User: The target is a DNA primase/polymerase bifunctional N-terminal domain-containing protein.

Target sequence: MDTQSREVNLDWIPASGFQLRKAGVQFDAVRVDDEDGRRLADLLERMTGGDPGPVVIEAYGRRSVYFLVPPGSTAHRPWPRGVIRLNSGPAHVSYIPVPALRGRTWPLSWRFPPVAADRFVHPLLLRNAACALLS

Starting binder: MKKKLPVTDEETAKLLEMIKKIFNKSSPIYVEVDGGTVHVVVPDKDPDDDEKIADKLIEKANKLIKEFFELQ

Backbone model:
Amino acid sequence: MDTQSREVNLDWIPASGFQLRKAGVQFDAVRVDDEDGRRLADLLERMTGGDPGPVVIEAYGRRSVYFLVPPGSTAHRPWPRGVIRLNSGPAHVSYIPVPALRGRTWPLSWRFPPVAADRFVHPLLLRNAACALLS
Amino acid sequence: MKKKLPVTDEETAKLLEMIKKIFNKSSPIYVEVDGGTVHVVVPDKDPDDDEKIADKLIEKANKLIKEFFELQ
């Protein structure tokens, strides 16, 4: 019923609206736009039995879907076309939009909200699902 | 907050355009704007200074976003 984890234990989630968060600190992200991103999120939901980890959806512009993954986890393996890796390195810094858990946050919302500080989308599972769906 | 109606999509779209202006107007660093998401590319020529510039721009954008949703 009521768990030990609360949204206030995650200092990178804003209290209202949305905020831009630096990749490589608490998480990186994988971005897939439009219907491909939505289908990938649905596939991950099925593969994980309903709990794929934190996923943000944007309803405006490119209608992007952001899969939050552990920091550094997108750097070492190839990803299929249609995937944009949002990470940070010596020559670049990426910023990821993160919405609040409640209130007005449009154009961003949580498709799957975070439930714990150290629980992210499984990067190898995500990569395998993306390869299966987008390749 | 004393709003009777939710913030409209048009009002939020104006916020997103203002954020774009912050990056276009004041960015001595390479900035990639892709769709509704901002990607800031910081060259490795002087990483401490370029990263500080990026952090300040993001701080300004985050402050504007926060104020918009709080409607202070």

Reply: Every structure and change in binding described here is predicted, not measured.

User: In the first trial, do A54L and F69L weaken or strengthen the binder's grip?

Reply: They greatly weaken its predicted grip. In the binder's second helix, A54 grazes target Y95, while F69 rests against target G17, F18, R104 and T105. Losing that ring may matter, but the variant has no reliable placement, and neither replacement is isolated.

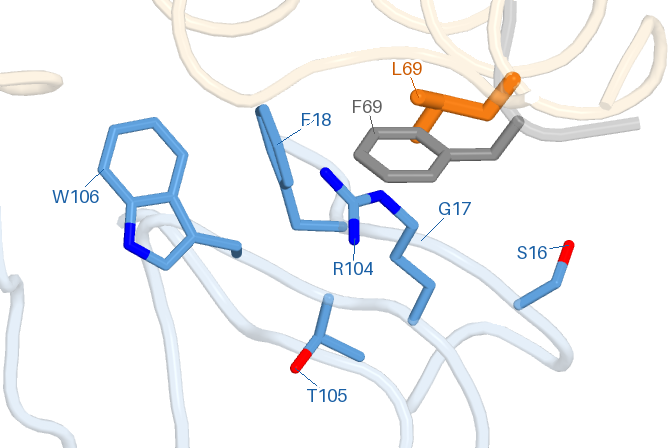
F69L near target F18, R104 and T105, with the old side chain gray, the new orange and target residues blue. The close-ups each come from a single predicted structure, whose polar contacts are dashed; the text goes by what most predictions agree on, which may be fewer bonds.

User: How does K3W, T12V, H39W and I58W together fare against the parent sequence, the best so far?

Reply: Far worse, as modelled. Binder K3 and H39 lack steady contacts, T12 touches target W106, and I58 meets target L20 and Y95. Tryptophan might crowd position 58, though the new arrangement is uncertain.

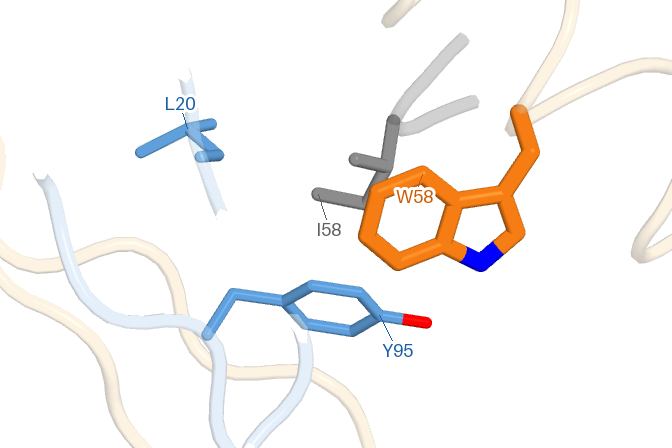
I58W overlaid on the parent's pose, beside target L20 and Y95.

User: Is the D9W, V38Y, H39Q and I65L variant worse at binding?

Reply: Yes, it is predicted to be worse. In the parent, binder D9 touches target W106, V38 grazes target Y95 and I65 meets target F18. Without a dependable new structure, the cause stays open.

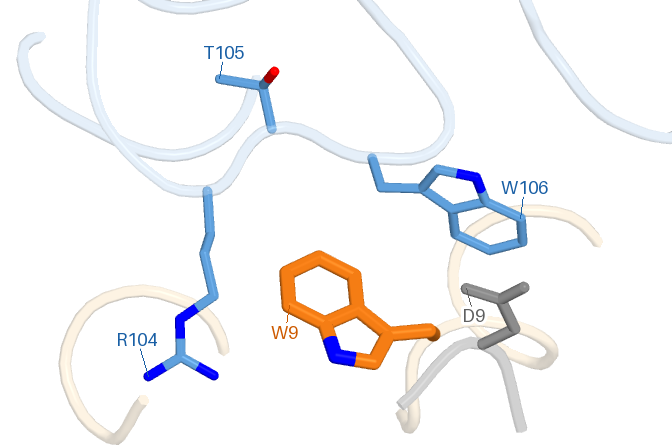
D9W beside target R104, T105 and W106.

User: I need at least the parent's binding. Do A13G, V38L, D55T and I58M clear that bar?

Reply: No, predicted binding falls far short. Binder D55 forms a salt bridge with target K22 and hydrogen-bonds to target Y95. Threonine lacks that charge and glycine may loosen the first helix, but the new contacts are unresolved.

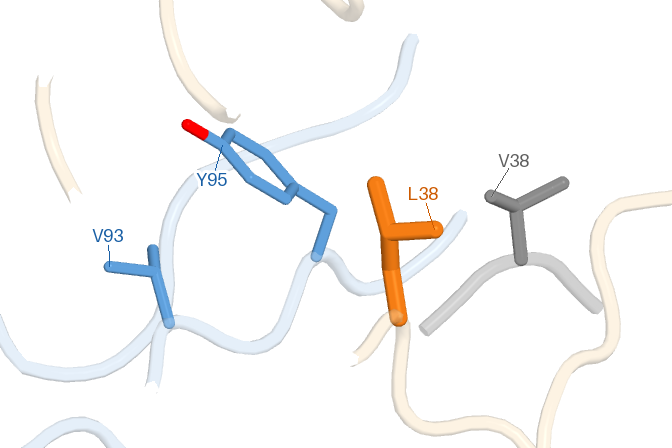
V38L overlaid on the parent's pose, beside target V93 and Y95.

User: After T37A and E51H, does the binder attach better?

Reply: Yes, it is predicted to attach better, and both replacements carry forward. On the binder's second strand, A37 trades threonine's hydrogen bond to target Y66 for packing and a backbone bond. In the second helix, H51 gives up a salt bridge with target K22, instead touching target V93 and bonding to target G89's backbone. Closer fit may outweigh the lost charge pair.

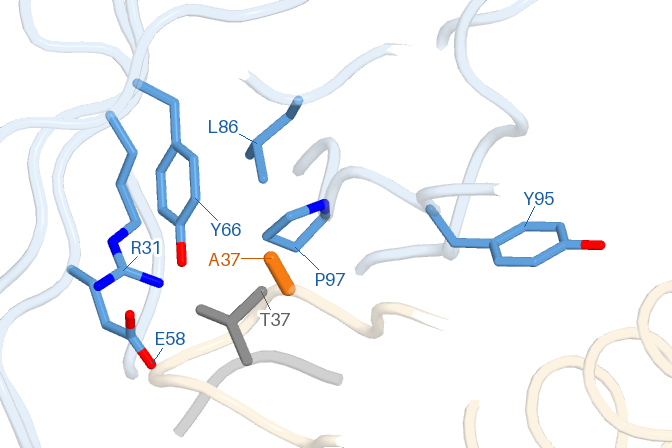
T37A near target E58, Y66 and Y95.

User: With K4R, I65S and F69K, should we expect improvement?

Reply: No, expect a steep decline. Binder I65 and F69 both cover target F18, which polar side chains probably suit poorly. The variant cannot be placed confidently.

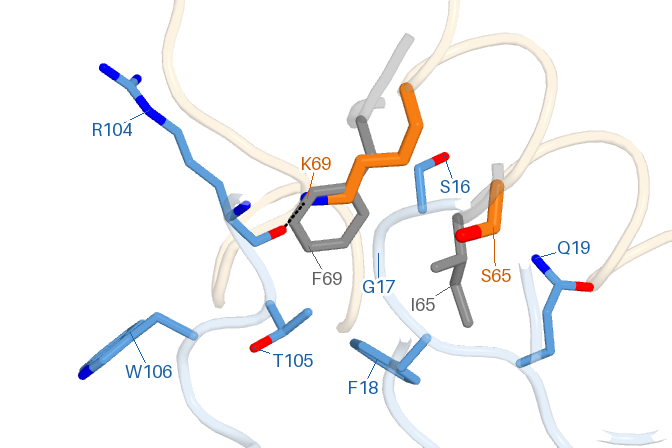
F69K and I65S near target F18, R104 and T105.

User: Do G35A, V38F and F69Y weaken or strengthen the grip?

Reply: Neither, the predicted grip is essentially unchanged, so the parent sequence stays. Binder Y69 keeps the ring's contacts and adds a hydrogen bond to target W106's backbone, while A35 reaches target R62. However, F38 stops packing against target Y95 and L16 leaves target Y60, perhaps cancelling those gains.

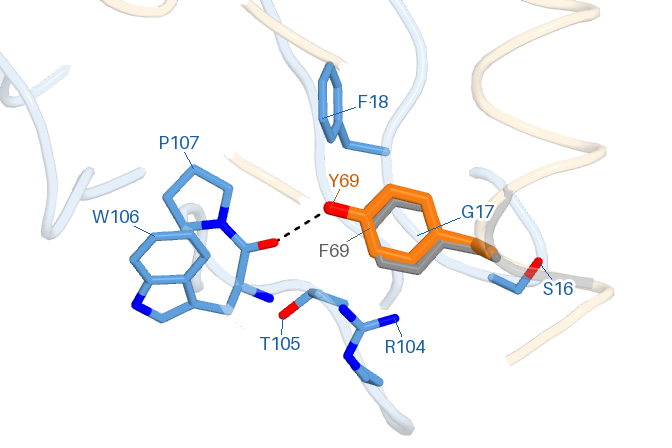
F69Y among target F18, R104 and W106.

User: How does the D9E, G35D and H51E variant fare?

Reply: Worse, by prediction. Binder E9 still touches target W106, but loop residue D35 sits near target E58, where like charges probably repel. E51 regains the salt bridge with target K22 at the expense of histidine's contacts, and backbone bonds to target Y66 disappear.

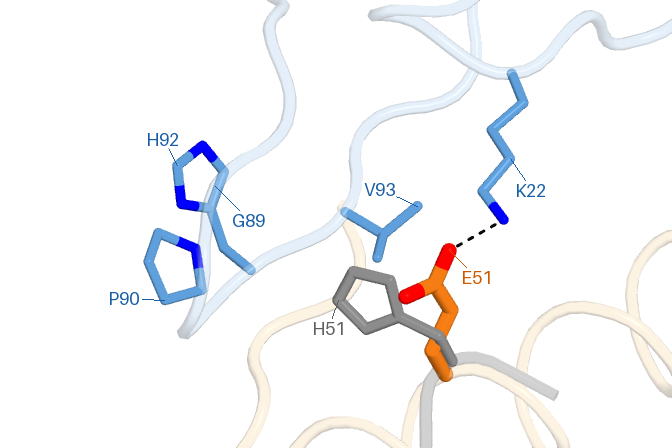
H51E near target K22, G89 and V93.

User: Is binding worse with H39N, D55E, I58L and N62D?

Reply: Yes, far worse as computed. Binder H39 hydrogen-bonds to target S94, D55 pairs with target K22, and I58 and N62 meet target L20. N62 also bonds to that residue's backbone, which may require its amide. No trustworthy structure emerges to check this.

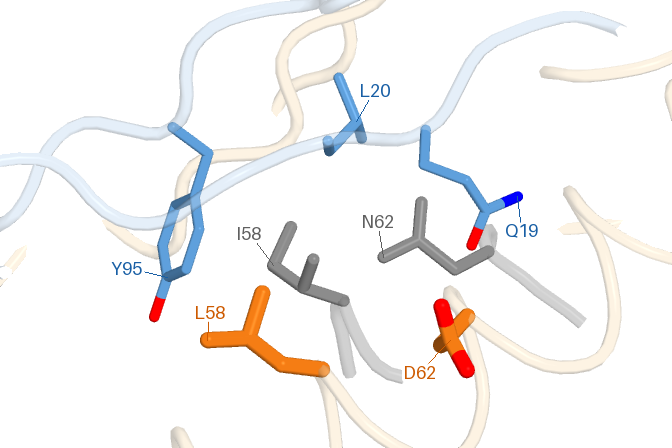
N62D and I58L overlaid on the parent's pose, beside target Q19, L20 and Y95.

User: Do T12I, L16Y and D34T at least match the parent sequence?

Reply: Yes, they surpass it in predicted binding and are kept. In the binder's first helix, I12 adds target Y60 to its contacts with target W106 and P107, while Y16 gains a hydrogen bond to target E58. On the first strand, T34 still touches target R31 and R62 without the salt bridges, which therefore seem dispensable.

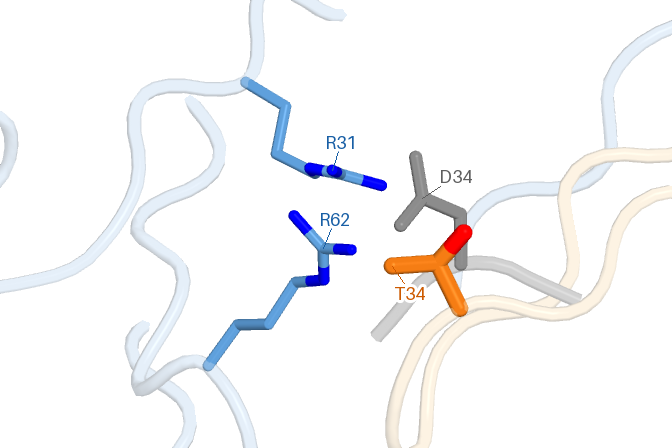
D34T beside target R31 and R62.

User: After A54S, I58V and N62Q, does it attach better?

Reply: No, it is predicted to attach far less well. Binder A54 and I58 lie against target Y95, and N62 bonds to target Q19 and L20. Glutamine may be too long there, although the variant's position is uncertain.

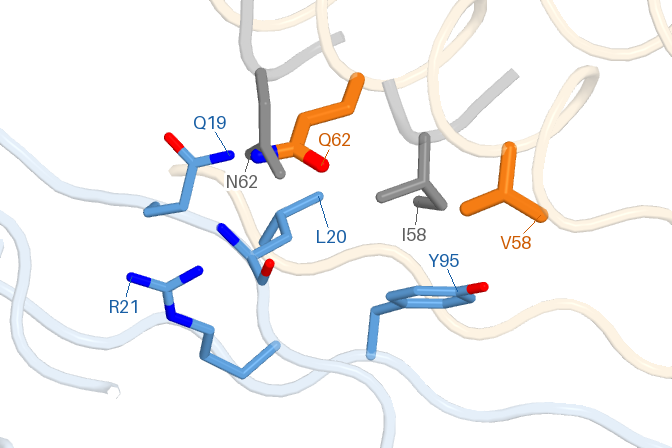
N62Q and I58V near target Q19, L20 and Y95.

User: Should V7A, Y16T, V38A and A54F improve the binder?

Reply: No, expect a large decline. Binder T16 loses tyrosine's hold on target E58 and Y60, a plausible cause. A7 and F54 keep their partners, target W106 and Y95 respectively, and A38 pairs with target Y95's backbone.

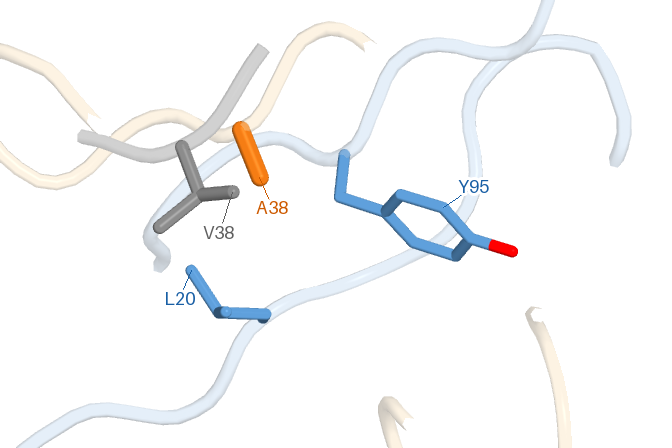
V38A beside target L20 and Y95.

User: Do D9A, K66D and F69Y weaken or strengthen the grip?

Reply: They strengthen the predicted grip and join the parent sequence. Binder A9 still touches target Y60, D66 hydrogen-bonds to target Q19, which lysine only brushed, and Y69 adds bonds to target R104 and W106. F69Y also appears in an earlier neutral trial, so it cannot take sole credit.

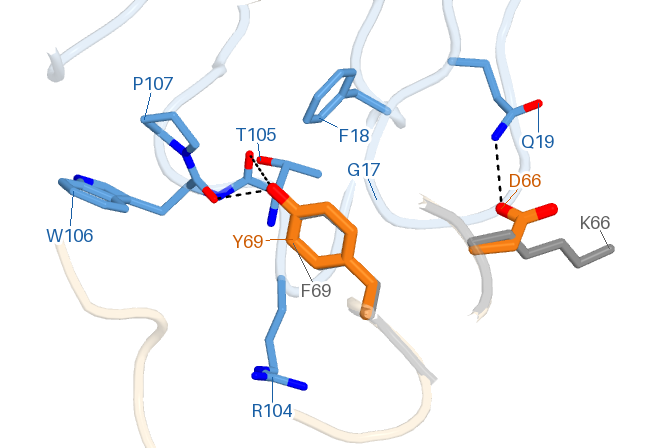
F69Y and K66D near target Q19, R104 and W106.

User: How does the D44E, Y69W and Q72E variant fare?

Reply: It is predicted to fare worse. Binder W69 keeps the packing but loses the bond to target W106's backbone, suggesting that tyrosine's hydroxyl helps. Loop residues E44 and E72 make no lasting contact.

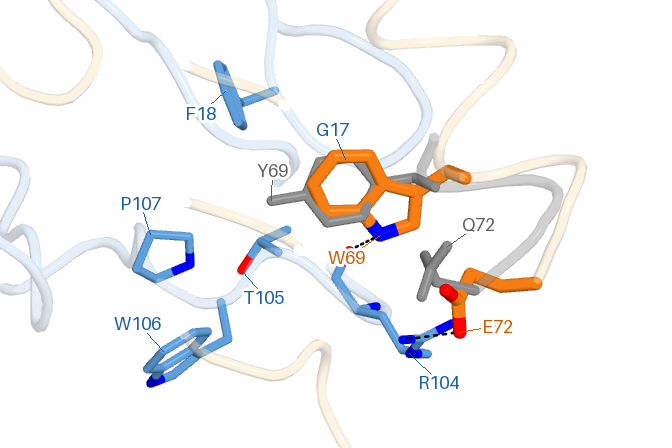
Y69W and Q72E near target F18, R104 and W106.

User: Is the A9G, I12L and A61L variant worse?

Reply: Yes, predicted binding is far worse. Binder L61 gains packing against target L20, but G9 only skims target Y60, and L12 leaves target Y60 and W106. Y16 also loses target Y60, suggesting a poorly seated first helix.

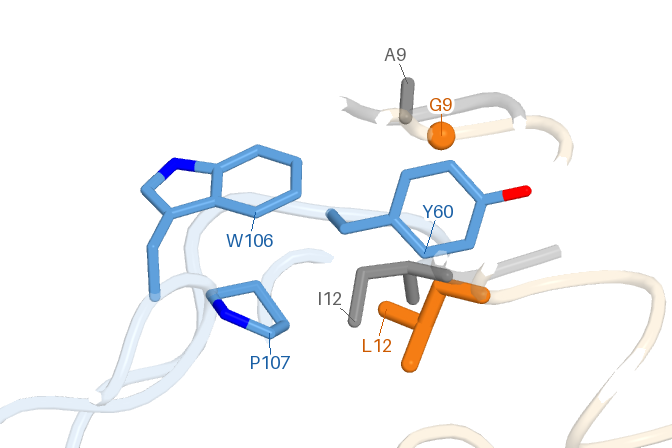
I12L and A9G near target Y60, W106 and P107.

User: Do Y16W, V38E and A54E meet the parent's standard?

Reply: No, modelled binding falls short. Binder W16 keeps target F18 but loses target E58 and Y60. E38 abandons target L20 and Y95 for a salt bridge with target R31, and E54 scarcely reaches target Y95. Charge seems a poor substitute for this nonpolar packing.

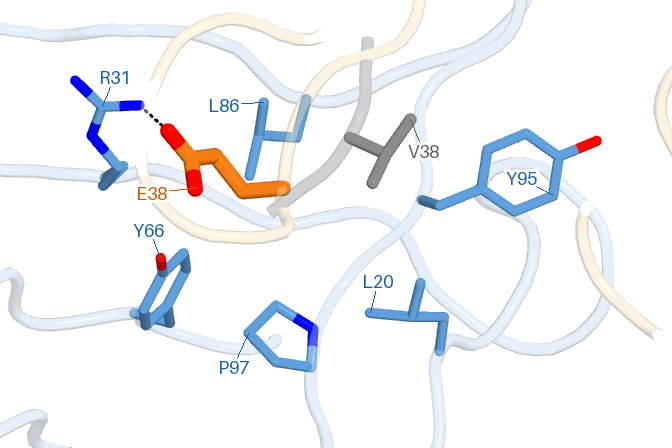
V38E near target L20, R31 and Y95.

User: After K2L, L5G, V42F and I58A, does it attach better?

Reply: Yes, it is predicted to, and all are kept. Binder loop residue F42 extends valine's contact with target A91 to target H92 and V93. A58 releases target L20, while binder F23 now meets target L20 and Y95, perhaps using the vacated space. L2 has no steady contact, and G5 loses a backbone bond to target R104.

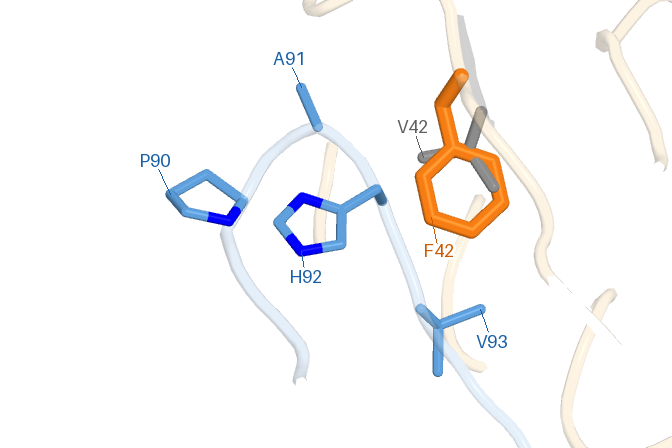
V42F beside target A91, H92 and V93.

User: How does the F23M, H39N and K56E variant fare?

Reply: Worse, as computed. Binder M23 largely loses the ring's contacts with target L20 and Y95. N39 still bonds to target S94 but leaves target H92, while position 56 remains unengaged. Reduced packing is a likely explanation.

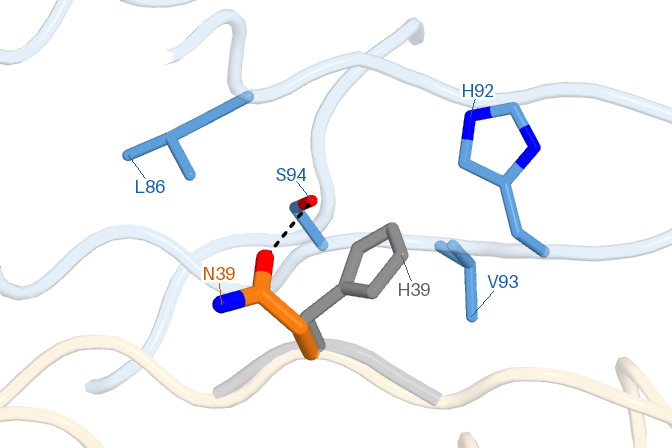
H39N near target H92, V93 and S94.

User: Do Y16N, D55V and I65Q weaken or strengthen the grip?

Reply: They sharply weaken the predicted grip. They remove the binder's ring against target Y60, its charge opposite target K22 and a nonpolar contact with target F18. Any could matter, and no reliable bound structure results.

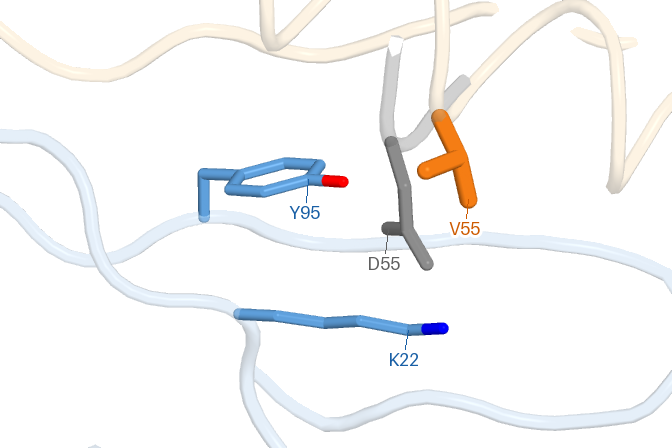
D55V beside target K22 and Y95.

User: Which design is best overall, and what does this target want?

Reply: The design completed by K2L, L5G, V42F and I58A has a confidently modelled interface and far better predicted binding than the start.

Final binder: MLKKGPVTAEEIAKLYEMIKKIFNKSSPIYVEVTGGAVHVVFPDKDPDDDHKIADKLAEKANKLIDEFYELQ

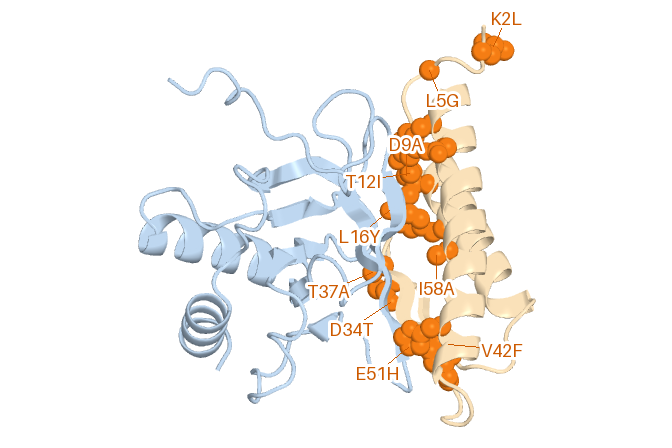
The final complex, with the target pale blue, the binder pale orange and side chains differing from the start as orange spheres.

The predictions favor backbone pairing of binder V38, V40 and F42 with target Y95, V93 and A91, flanked by nonpolar packing. That means isoleucine at binder 12 and tyrosine at 16 against target Y60, I65 and Y69 over target F18, and F23 with small A54 and A58 around target Y95. Favored polar contacts join binder D55 to target K22, H51 to target G89, H39 to target S94, and N62 and D66 to target Q19.

They disfavor acids at binder 35, 38 and 54, polar residues at 65, losing tyrosine at 16 or 69, and altering D55 or N62. Because replacements come in groups, each preference remains an inference.